Mutating a nanobody against a LAGLIDADG homing endonuclease

The target was a bacterial homing endonuclease LAGLIDADG domain-containing protein.

Target sequence: MQINKYLSWTYYMVDDVELDPLKVGKWMLFFNFNDQRTFFDKICEDVVIKKILQQTKCSSRPNPQGQGVAIFYLHIDDKHTHKKIIKYFIENNLIKKTKAGKFYNLSFKLDDQTRAGEYGDDFKAQLKLEEIINLSTGEFLI

Starting nanobody, numbered sequentially: EVQLVESGGGVVQPGGSLRLSCVASRIIVRNLNMAWYRQTPGNQRDWLATILTSGTTLYADSVKGRFTVSRDNAKNTVYLQMNSLRPEDTALYYCRDIDYGYWGQGTLVTVSS

In silico complex, binder last:
């Protein structure tokens, strides 16, 4: 496992990352940087140590709202790996819930943004959490 | 109201051991990601260890191999076993519920000869 620390990001990755730029995308977990950065940094590391994912990264600096982000890379069409990472998130209470107690409907975002343009109306998440689990119960649909 | 109460701090010689306890009320530790932090004078609170709801444990590099986090769900209690203590481990130690953000008042650990 390799760890690369940069000014804005810390990367965790397997030795031989095999991620296709046309298929790779990410789940994102946002957090309070001052309170939770070191926790989410270790989550990103643990996911790679456990060989759930090939690559993750975590913010090394907050955004203007004081948030950080943990980023979890995989191929959009890799159902098995989606199930593994979402199971990890659910088992460890890492997905925020709405006031009604449902899981927040996370979006998986493709990295190939040159085809989608900027984020906006043309950018629809091609995969949402509700396609993988029942948001009320957490039961897998796949 | 939610309370986290740390105990077990004290004075210990270098190389010694202490076990800290964090008793929770009005929340159930089994259902939460629970963590230990410490604070030295003039510094921010440093994360040390987390026990995830799955039972997985995570550690800061500075304490890995010396500290062990655990929980007793029947007692609604989280523990931090601290071994091979060093003078730089002297700090105020806090228990935290990461998910809702509650803090305890802290327990003081002093490592000195």
């Amino acid at each position: 496992m390799q760890i690369n620390k940069y000014l804005s990001w810390t990367y965790y990755m397997v030795d031989d990352v095999e991620l296709d730029p046309l298929k790779v995308g990410k789940w994102m977990l946002f957090f309070n940087f001052n309170d939770q950065r070191t926790f989410f940094d270790k989550i990103c590391e643990d996911v790679v140590i456990k060989k759930i994912l090939q690559q993750t990264k975590c913010s090394s600096r907050p955004n203007p709202q004081g948030q950080g982000v943990a980023i979890f890379y995989l191929h959009i069409d890799d159902k098995h790996t989606h199930k593994k990472i979402i199971k990890y998130f659910i088992e460890n209470n890492l997905i925020k819930k709405t006031k009604a107690g449902k899981f927040y409907n996370l979006s998986f975002k493709l990295d190939d943004q040159t085809r989608a343009g900027e984020y906006g109306d043309d950018f629809k998440a091609q995969l949402k959490l509700e396609e993988i689990i029942n948001l009320s119960t957490g039961e897998f649909l796949i | 109201e939610v309370q986290l109460v740390e105990s077990g701090g004290g004075v210990v010689q270098p190389g010694g051991s202490l076990r800290l306890s964090c008793v929770a009320s009005r929340i159930i530790v089994r259902n939460l990601n629970m963590a230990w932090y410490r604070q030295t004078p003039g510094n921010q609170r440093d994360w040390l260890a987390t026990i995830l709801t799955s039972g997985t444990t995570l550690y800061a590099d500075s304490v890995k191999g010396r500290f062990t986090v655990s929980r007793d769900n029947a007692k609604n209690t989280v523990y931090l076993q601290m071994n091979s203590l060093r003078p730089e481990d002297t700090a105020l130690y806090y228990c935290r519920d990461i998910d809702y953000g509650y803090w305890g008042q802290g327990t003081l650990v002093t490592v000195s000869s």

All structures and outcomes here were predicted by computer, and none was measured.

The first variant changed the binder's leucine 52 to glycine and aspartate 99 to tyrosine. Leu52, in CDR2, had rested against target Phe39, Ile43 and Asn92, while Asp99, in CDR3, hydrogen-bonded to target Asn93. Predicted affinity decreased, and the starting design remained the parent sequence. No reliable pose emerged; glycine may have left a cavity, or tyrosine may have been too bulky.

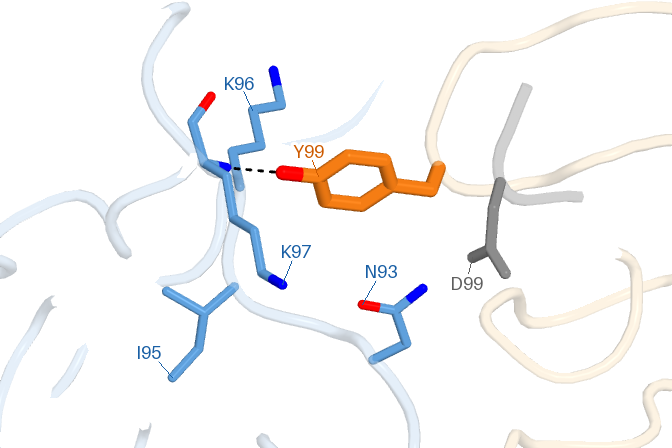
Aspartate 99 to tyrosine, with the old side chain gray, the new one orange, and target Asn93, Ile95, Lys96 and Lys97 blue. In every panel, a dashed line is a polar contact in that particular model; the description keeps to bonds found in a majority of the models.

Next came serine 54 to proline and isoleucine 98 to serine. Ser54 had hydrogen-bonded to target Asn92 through both backbone and side chain, and Ile98 lay against target Phe39. The pair was expected to hurt, and its placement was uncertain. Proline lacks serine's hydrogen-bond donors, and serine offers an aromatic ring little surface, so either could have been responsible.

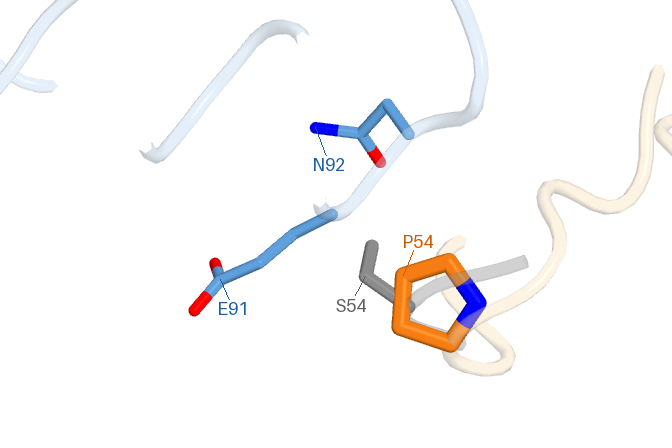
Serine 54 to proline, beside target Glu91 and Asn92.

Threonine 53 to valine was paired with isoleucine 98 to leucine. Thr53 had hydrogen-bonded to the backbone of target Glu91, while Ile98 contacted target Phe39. The modelled interaction got stronger, and this became the parent sequence. Val53 only grazed target Glu91, Asn92 and Asn93, while Leu98 kept the Phe39 contact. Elsewhere, binder Trp47 reached Phe39, and hydrogen bonds formed between the binder's Asn31 backbone and target Asn93, and between binder Thr56 and target Lys50. The nanobody may have settled more snugly, though neither mutation could be credited alone.

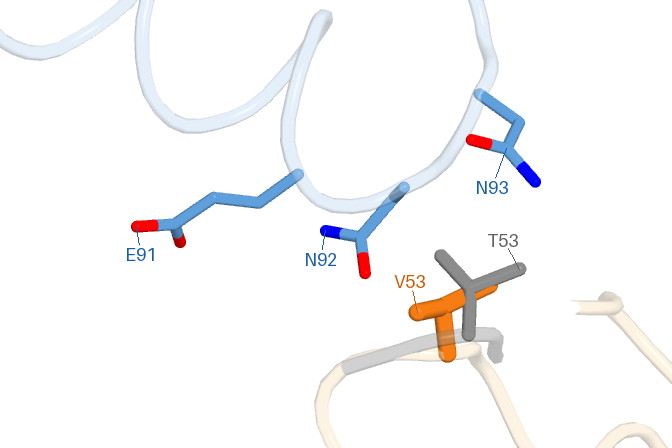
Threonine 53 to valine, near target Glu91, Asn92 and Asn93.

The following variant carried serine 54 to arginine and leucine 58 to isoleucine. Ser54 had bonded to target Asn92, and Leu58, also in CDR2, lay along a target helix, touching Phe39, Lys42, Ile43 and Asp46. Predicted affinity decreased sharply, with no dependable pose. Arginine may have crowded serine's site, or isoleucine's earlier branching may have fitted the helix poorly.

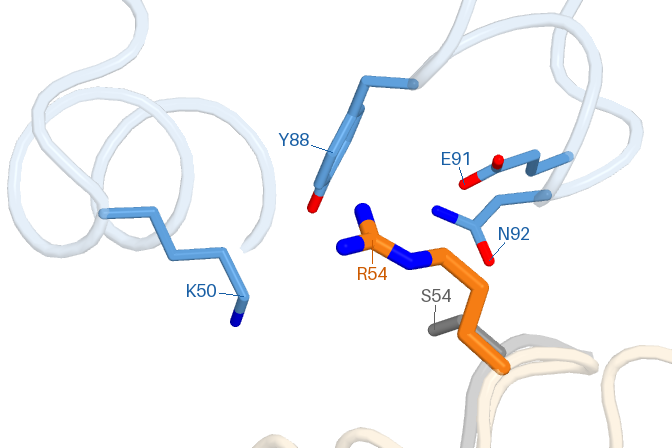
Serine 54 to arginine, overlaid on the parent's pose with target Lys50, Tyr88, Glu91 and Asn92.

Threonine 50 to phenylalanine and leucine 58 to arginine altered two CDR2 residues that touched target Phe39. This variant was far inferior by the score and could not be placed reliably. Both replacements were larger and might have clashed, and arginine could have brought positive charge near target Lys42.

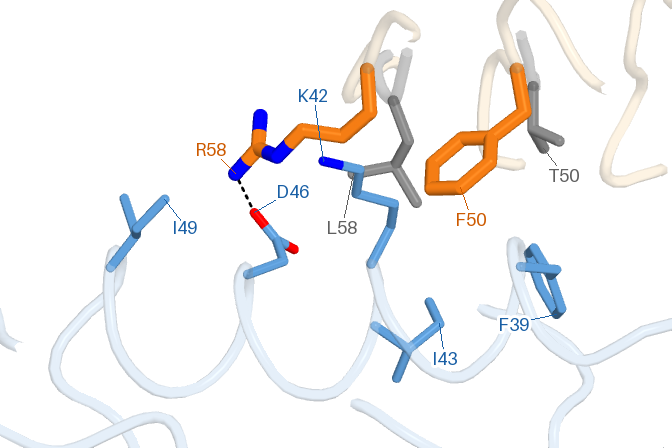
Leucine 58 to arginine and threonine 50 to phenylalanine, with target Phe39, Lys42, Ile43 and Asp46.

Leucine 52 to glutamate came with valine 53 to alanine. Leu52 had contacted target Phe39, Ile43 and Asn92, whereas Val53 only brushed the surface. The mutations were expected to reduce affinity greatly. The pose was unresolved, but a carboxylate among hydrophobic side chains was a plausible cost.

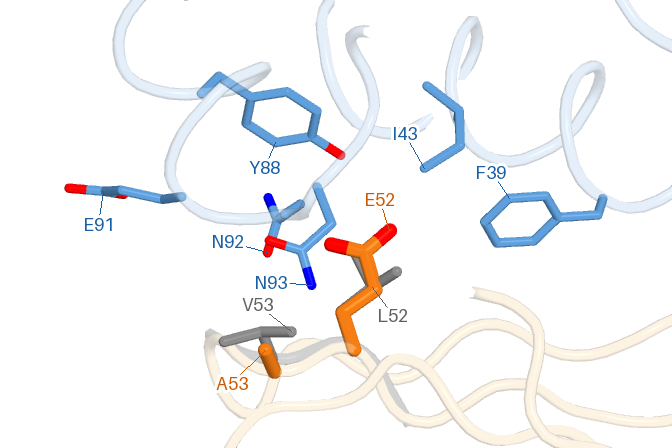
Leucine 52 to glutamate and valine 53 to alanine, overlaid on the parent's pose near target Phe39, Ile43 and Asn92.

In CDR3, arginine 96 to histidine was combined with aspartate 99 to alanine. Arg96 had formed a salt bridge with target Asp35, and Asp99 leaned on target Asn93. The modelled interaction got much weaker, leaving no trustworthy geometry. Histidine, shorter and mostly neutral, probably could not sustain the bridge, and alanine offered Asn93 less.

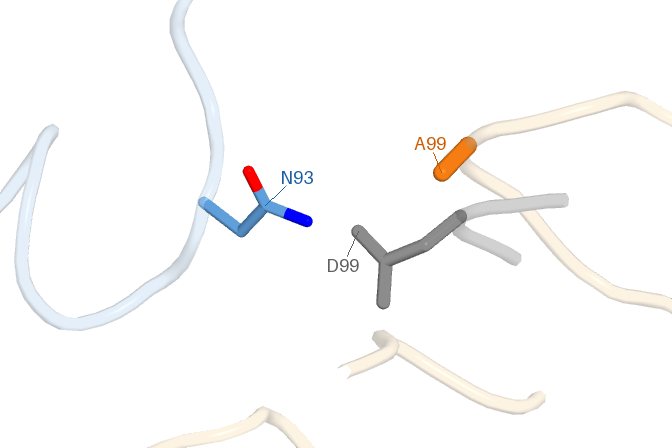
Aspartate 99 to alanine, beside target Asn93.

Leucine 58 to glutamine was then tried alone, at the contact with target Phe39, Lys42, Ile43 and Asp46. Predicted affinity decreased steeply. Although no convincing pose was found, glutamine is close to leucine in size and much more polar, suggesting that this patch favored a hydrophobic partner despite its charged residues.

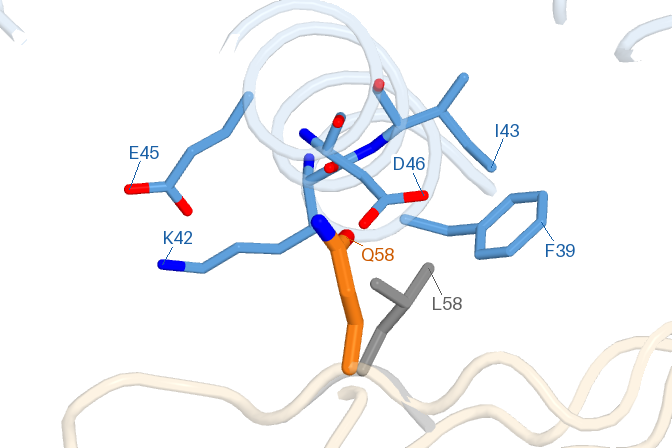
Leucine 58 to glutamine, superimposed on the parent's pose with target Phe39, Lys42, Ile43 and Asp46.

Another variant combined leucine 58 to aspartate with leucine 98 to serine; both leucines had pressed against target Phe39. It was expected to hurt badly, and its contacts were uncertain. Two short polar side chains would probably have left the ring poorly covered, and aspartate might also have repelled target Asp46.

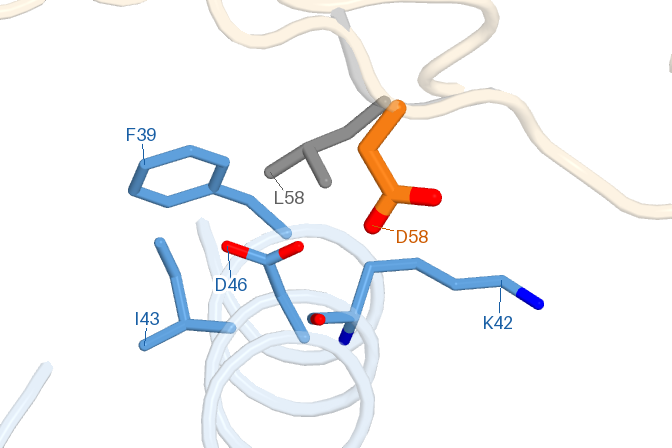
Leucine 58 to aspartate, overlaid on the parent's pose with target Phe39, Lys42, Ile43 and Asp46.

Valine 53 to proline changed a residue that had only skimmed target Glu91, Asn92 and Asn93. Predicted affinity increased greatly, making this the parent sequence. Pro53 sat against target Asn92 and binder Ser54 gained contact with target Glu91, while binder Leu52 lost target Phe39 and Ile43. Proline's ring may have held CDR2 in a shape suited to the end of that target helix, outweighing the lost packing.

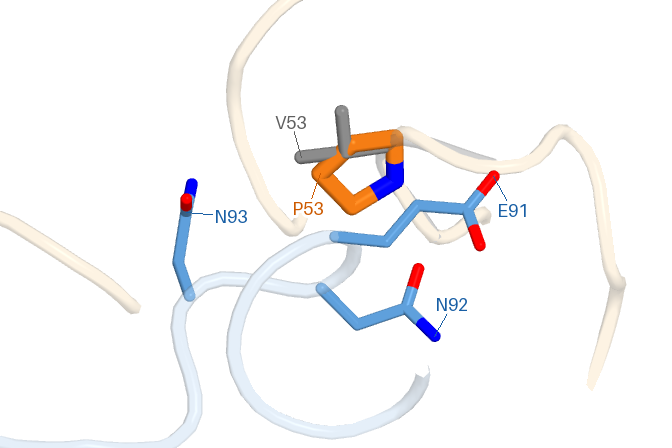
Valine 53 to proline, with target Glu91, Asn92 and Asn93.

Asparagine 33 to aspartate was tested with leucine 52 to isoleucine. Asn33, in CDR1, had hydrogen-bonded to the backbone of target Asn92, a residue Leu52 also touched. The variant was markedly inferior by the score, with no settled pose. Aspartate cannot donate a hydrogen bond as asparagine does, which may have mattered, as may the altered branching at 52.

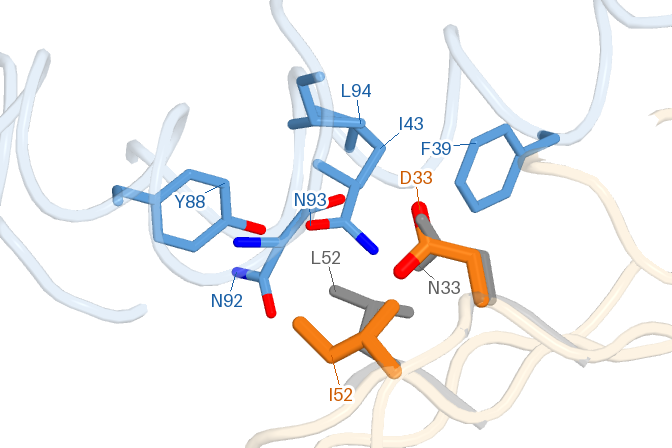
Asparagine 33 to aspartate and leucine 52 to isoleucine, superimposed on the parent's pose near target Phe39, Asn92 and Asn93.

Serine 54 to glycine and leucine 98 to glutamate followed. Ser54 had touched target Glu91 and bonded to Asn92, while Leu98 met target Phe39. The modelled interaction got far weaker, and the binder's position was unclear. Losing the hydroxyl and placing charge beside an aromatic ring were both plausible causes.

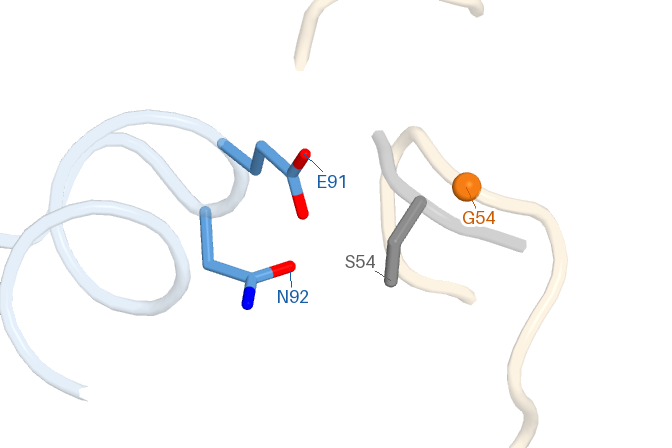
Serine 54 to glycine, near target Glu91 and Asn92.

Leucine 52 to isoleucine was next paired with leucine 58 to isoleucine, at the contacts with target Asn92 and the Phe39 helix, respectively. Together they were expected to reduce affinity substantially. No reliable pose was available, but with size and hydrophobicity preserved, shape probably mattered at one or both sites.

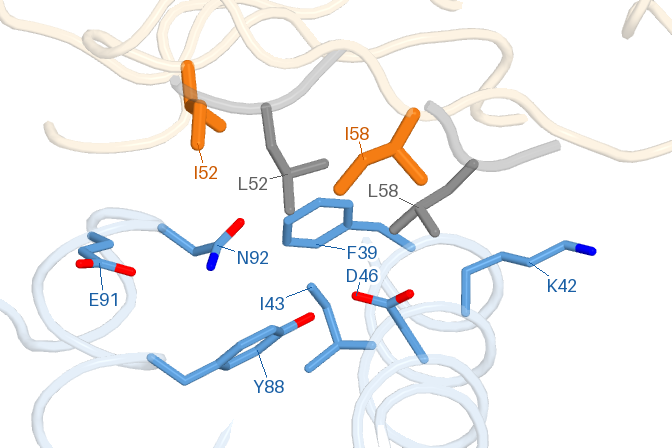
Leucines 52 and 58 to isoleucine, with target Phe39, Lys42, Ile43, Asp46 and Asn92.

Leucine 32 to serine came with proline 53 to histidine. Leu32, in CDR1, had lightly brushed target Asn93, and Pro53 rested on target Asn92. Predicted affinity decreased heavily, without a credible pose. Histidine may have released proline's constraint on CDR2, or Leu32 may have been supporting its own loop.

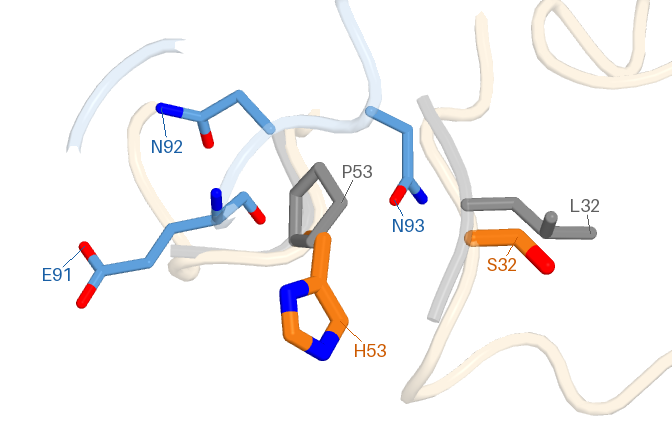
Proline 53 to histidine and leucine 32 to serine, near target Glu91, Asn92 and Asn93.

Asparagine 33 to histidine and leucine 98 to methionine replaced the binder's partners for the target's Asn92 backbone and Phe39, respectively. The result was far inferior by the score. His33 lay against Phe39 and no longer made the hydrogen bond, while Met98 touched target Gln36. Binder Tyr37 gained a hydrogen bond to target Asp35 and binder Leu52 regained Phe39, but binder Ser54 lost target Glu91. The new contacts apparently did not compensate for those given up.

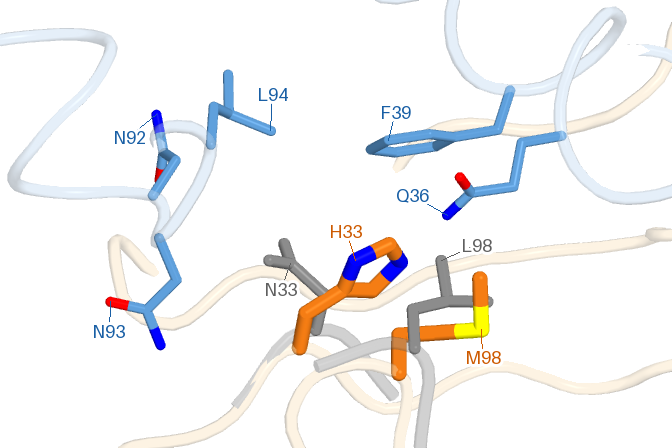
Asparagine 33 to histidine and leucine 98 to methionine, with target Gln36, Phe39 and Asn92.

Leucine 98 to methionine was also combined with tyrosine 100 to arginine. Leu98 had touched target Phe39, while Tyr100, further along CDR3, made no consistent target contact. This pair was expected to enhance affinity and was kept. Met98 stayed on Phe39 and Arg100 found no steady partner, so the contacts did not explain the gain. Methionine's acceptance here did hint that His33 had been the previous variant's main liability.

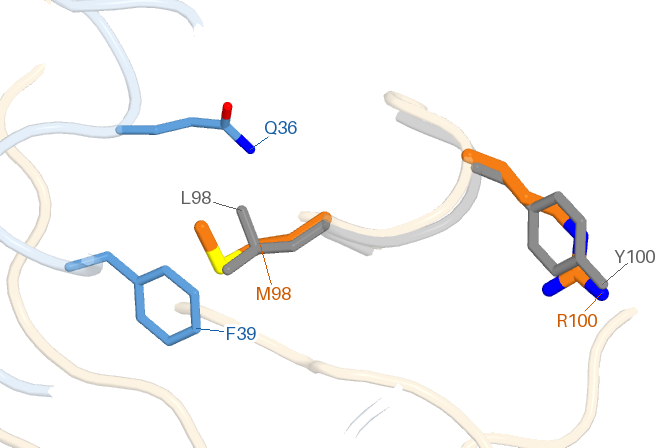
Leucine 98 to methionine and tyrosine 100 to arginine, with target Gln36 and Phe39.

That variant, carrying Pro53, Met98 and Arg100, was the best overall, with a confidently modelled interface and predicted affinity far above that of the starting design.

Final sequence: EVQLVESGGGVVQPGGSLRLSCVASRIIVRNLNMAWYRQTPGNQRDWLATILPSGTTLYADSVKGRFTVSRDNAKNTVYLQMNSLRPEDTALYYCRDMDRGYWGQGTLVTVSS

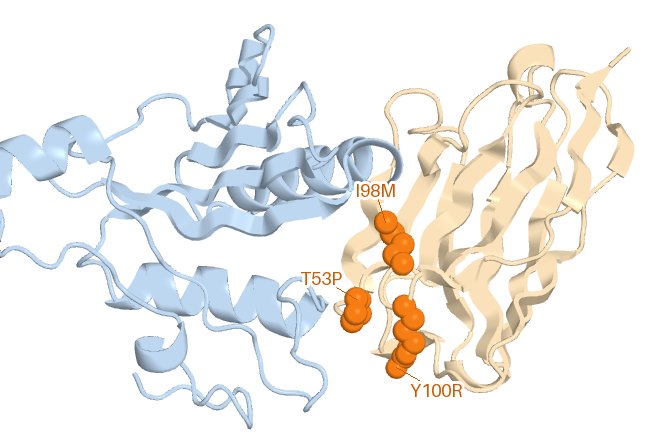
The whole final complex, with the target pale blue, the binder pale orange and side chains that differ from the start as orange spheres.

The predictions favored a binder that covered the target's Phe39 helix with uncharged, largely hydrophobic side chains: Trp47, Thr50, Leu58, and methionine or leucine at 98. Around target Asn92 and Asn93, they favored proline at binder position 53, beside Leu52, with hydrogen bonds from Asn33, Ser54, Asp99 and the Asn31 backbone. Salt bridges joined binder Arg96 to target Asp35 and binder Asp61 to target Lys42, and binder Tyr37 and Thr56 added hydrogen bonds.

Only Leu58 and Pro53 were supported by single mutations; the rest rested on paired changes or on modelled contacts alone. Within those limits, the predictions favored avoiding polar or charged residues at 52, 58 and 98, isoleucine at 52 and 58, added bulk at 50, and replacements that gave up the hydrogen bonding at 33 and 54 or the positive charge at 96.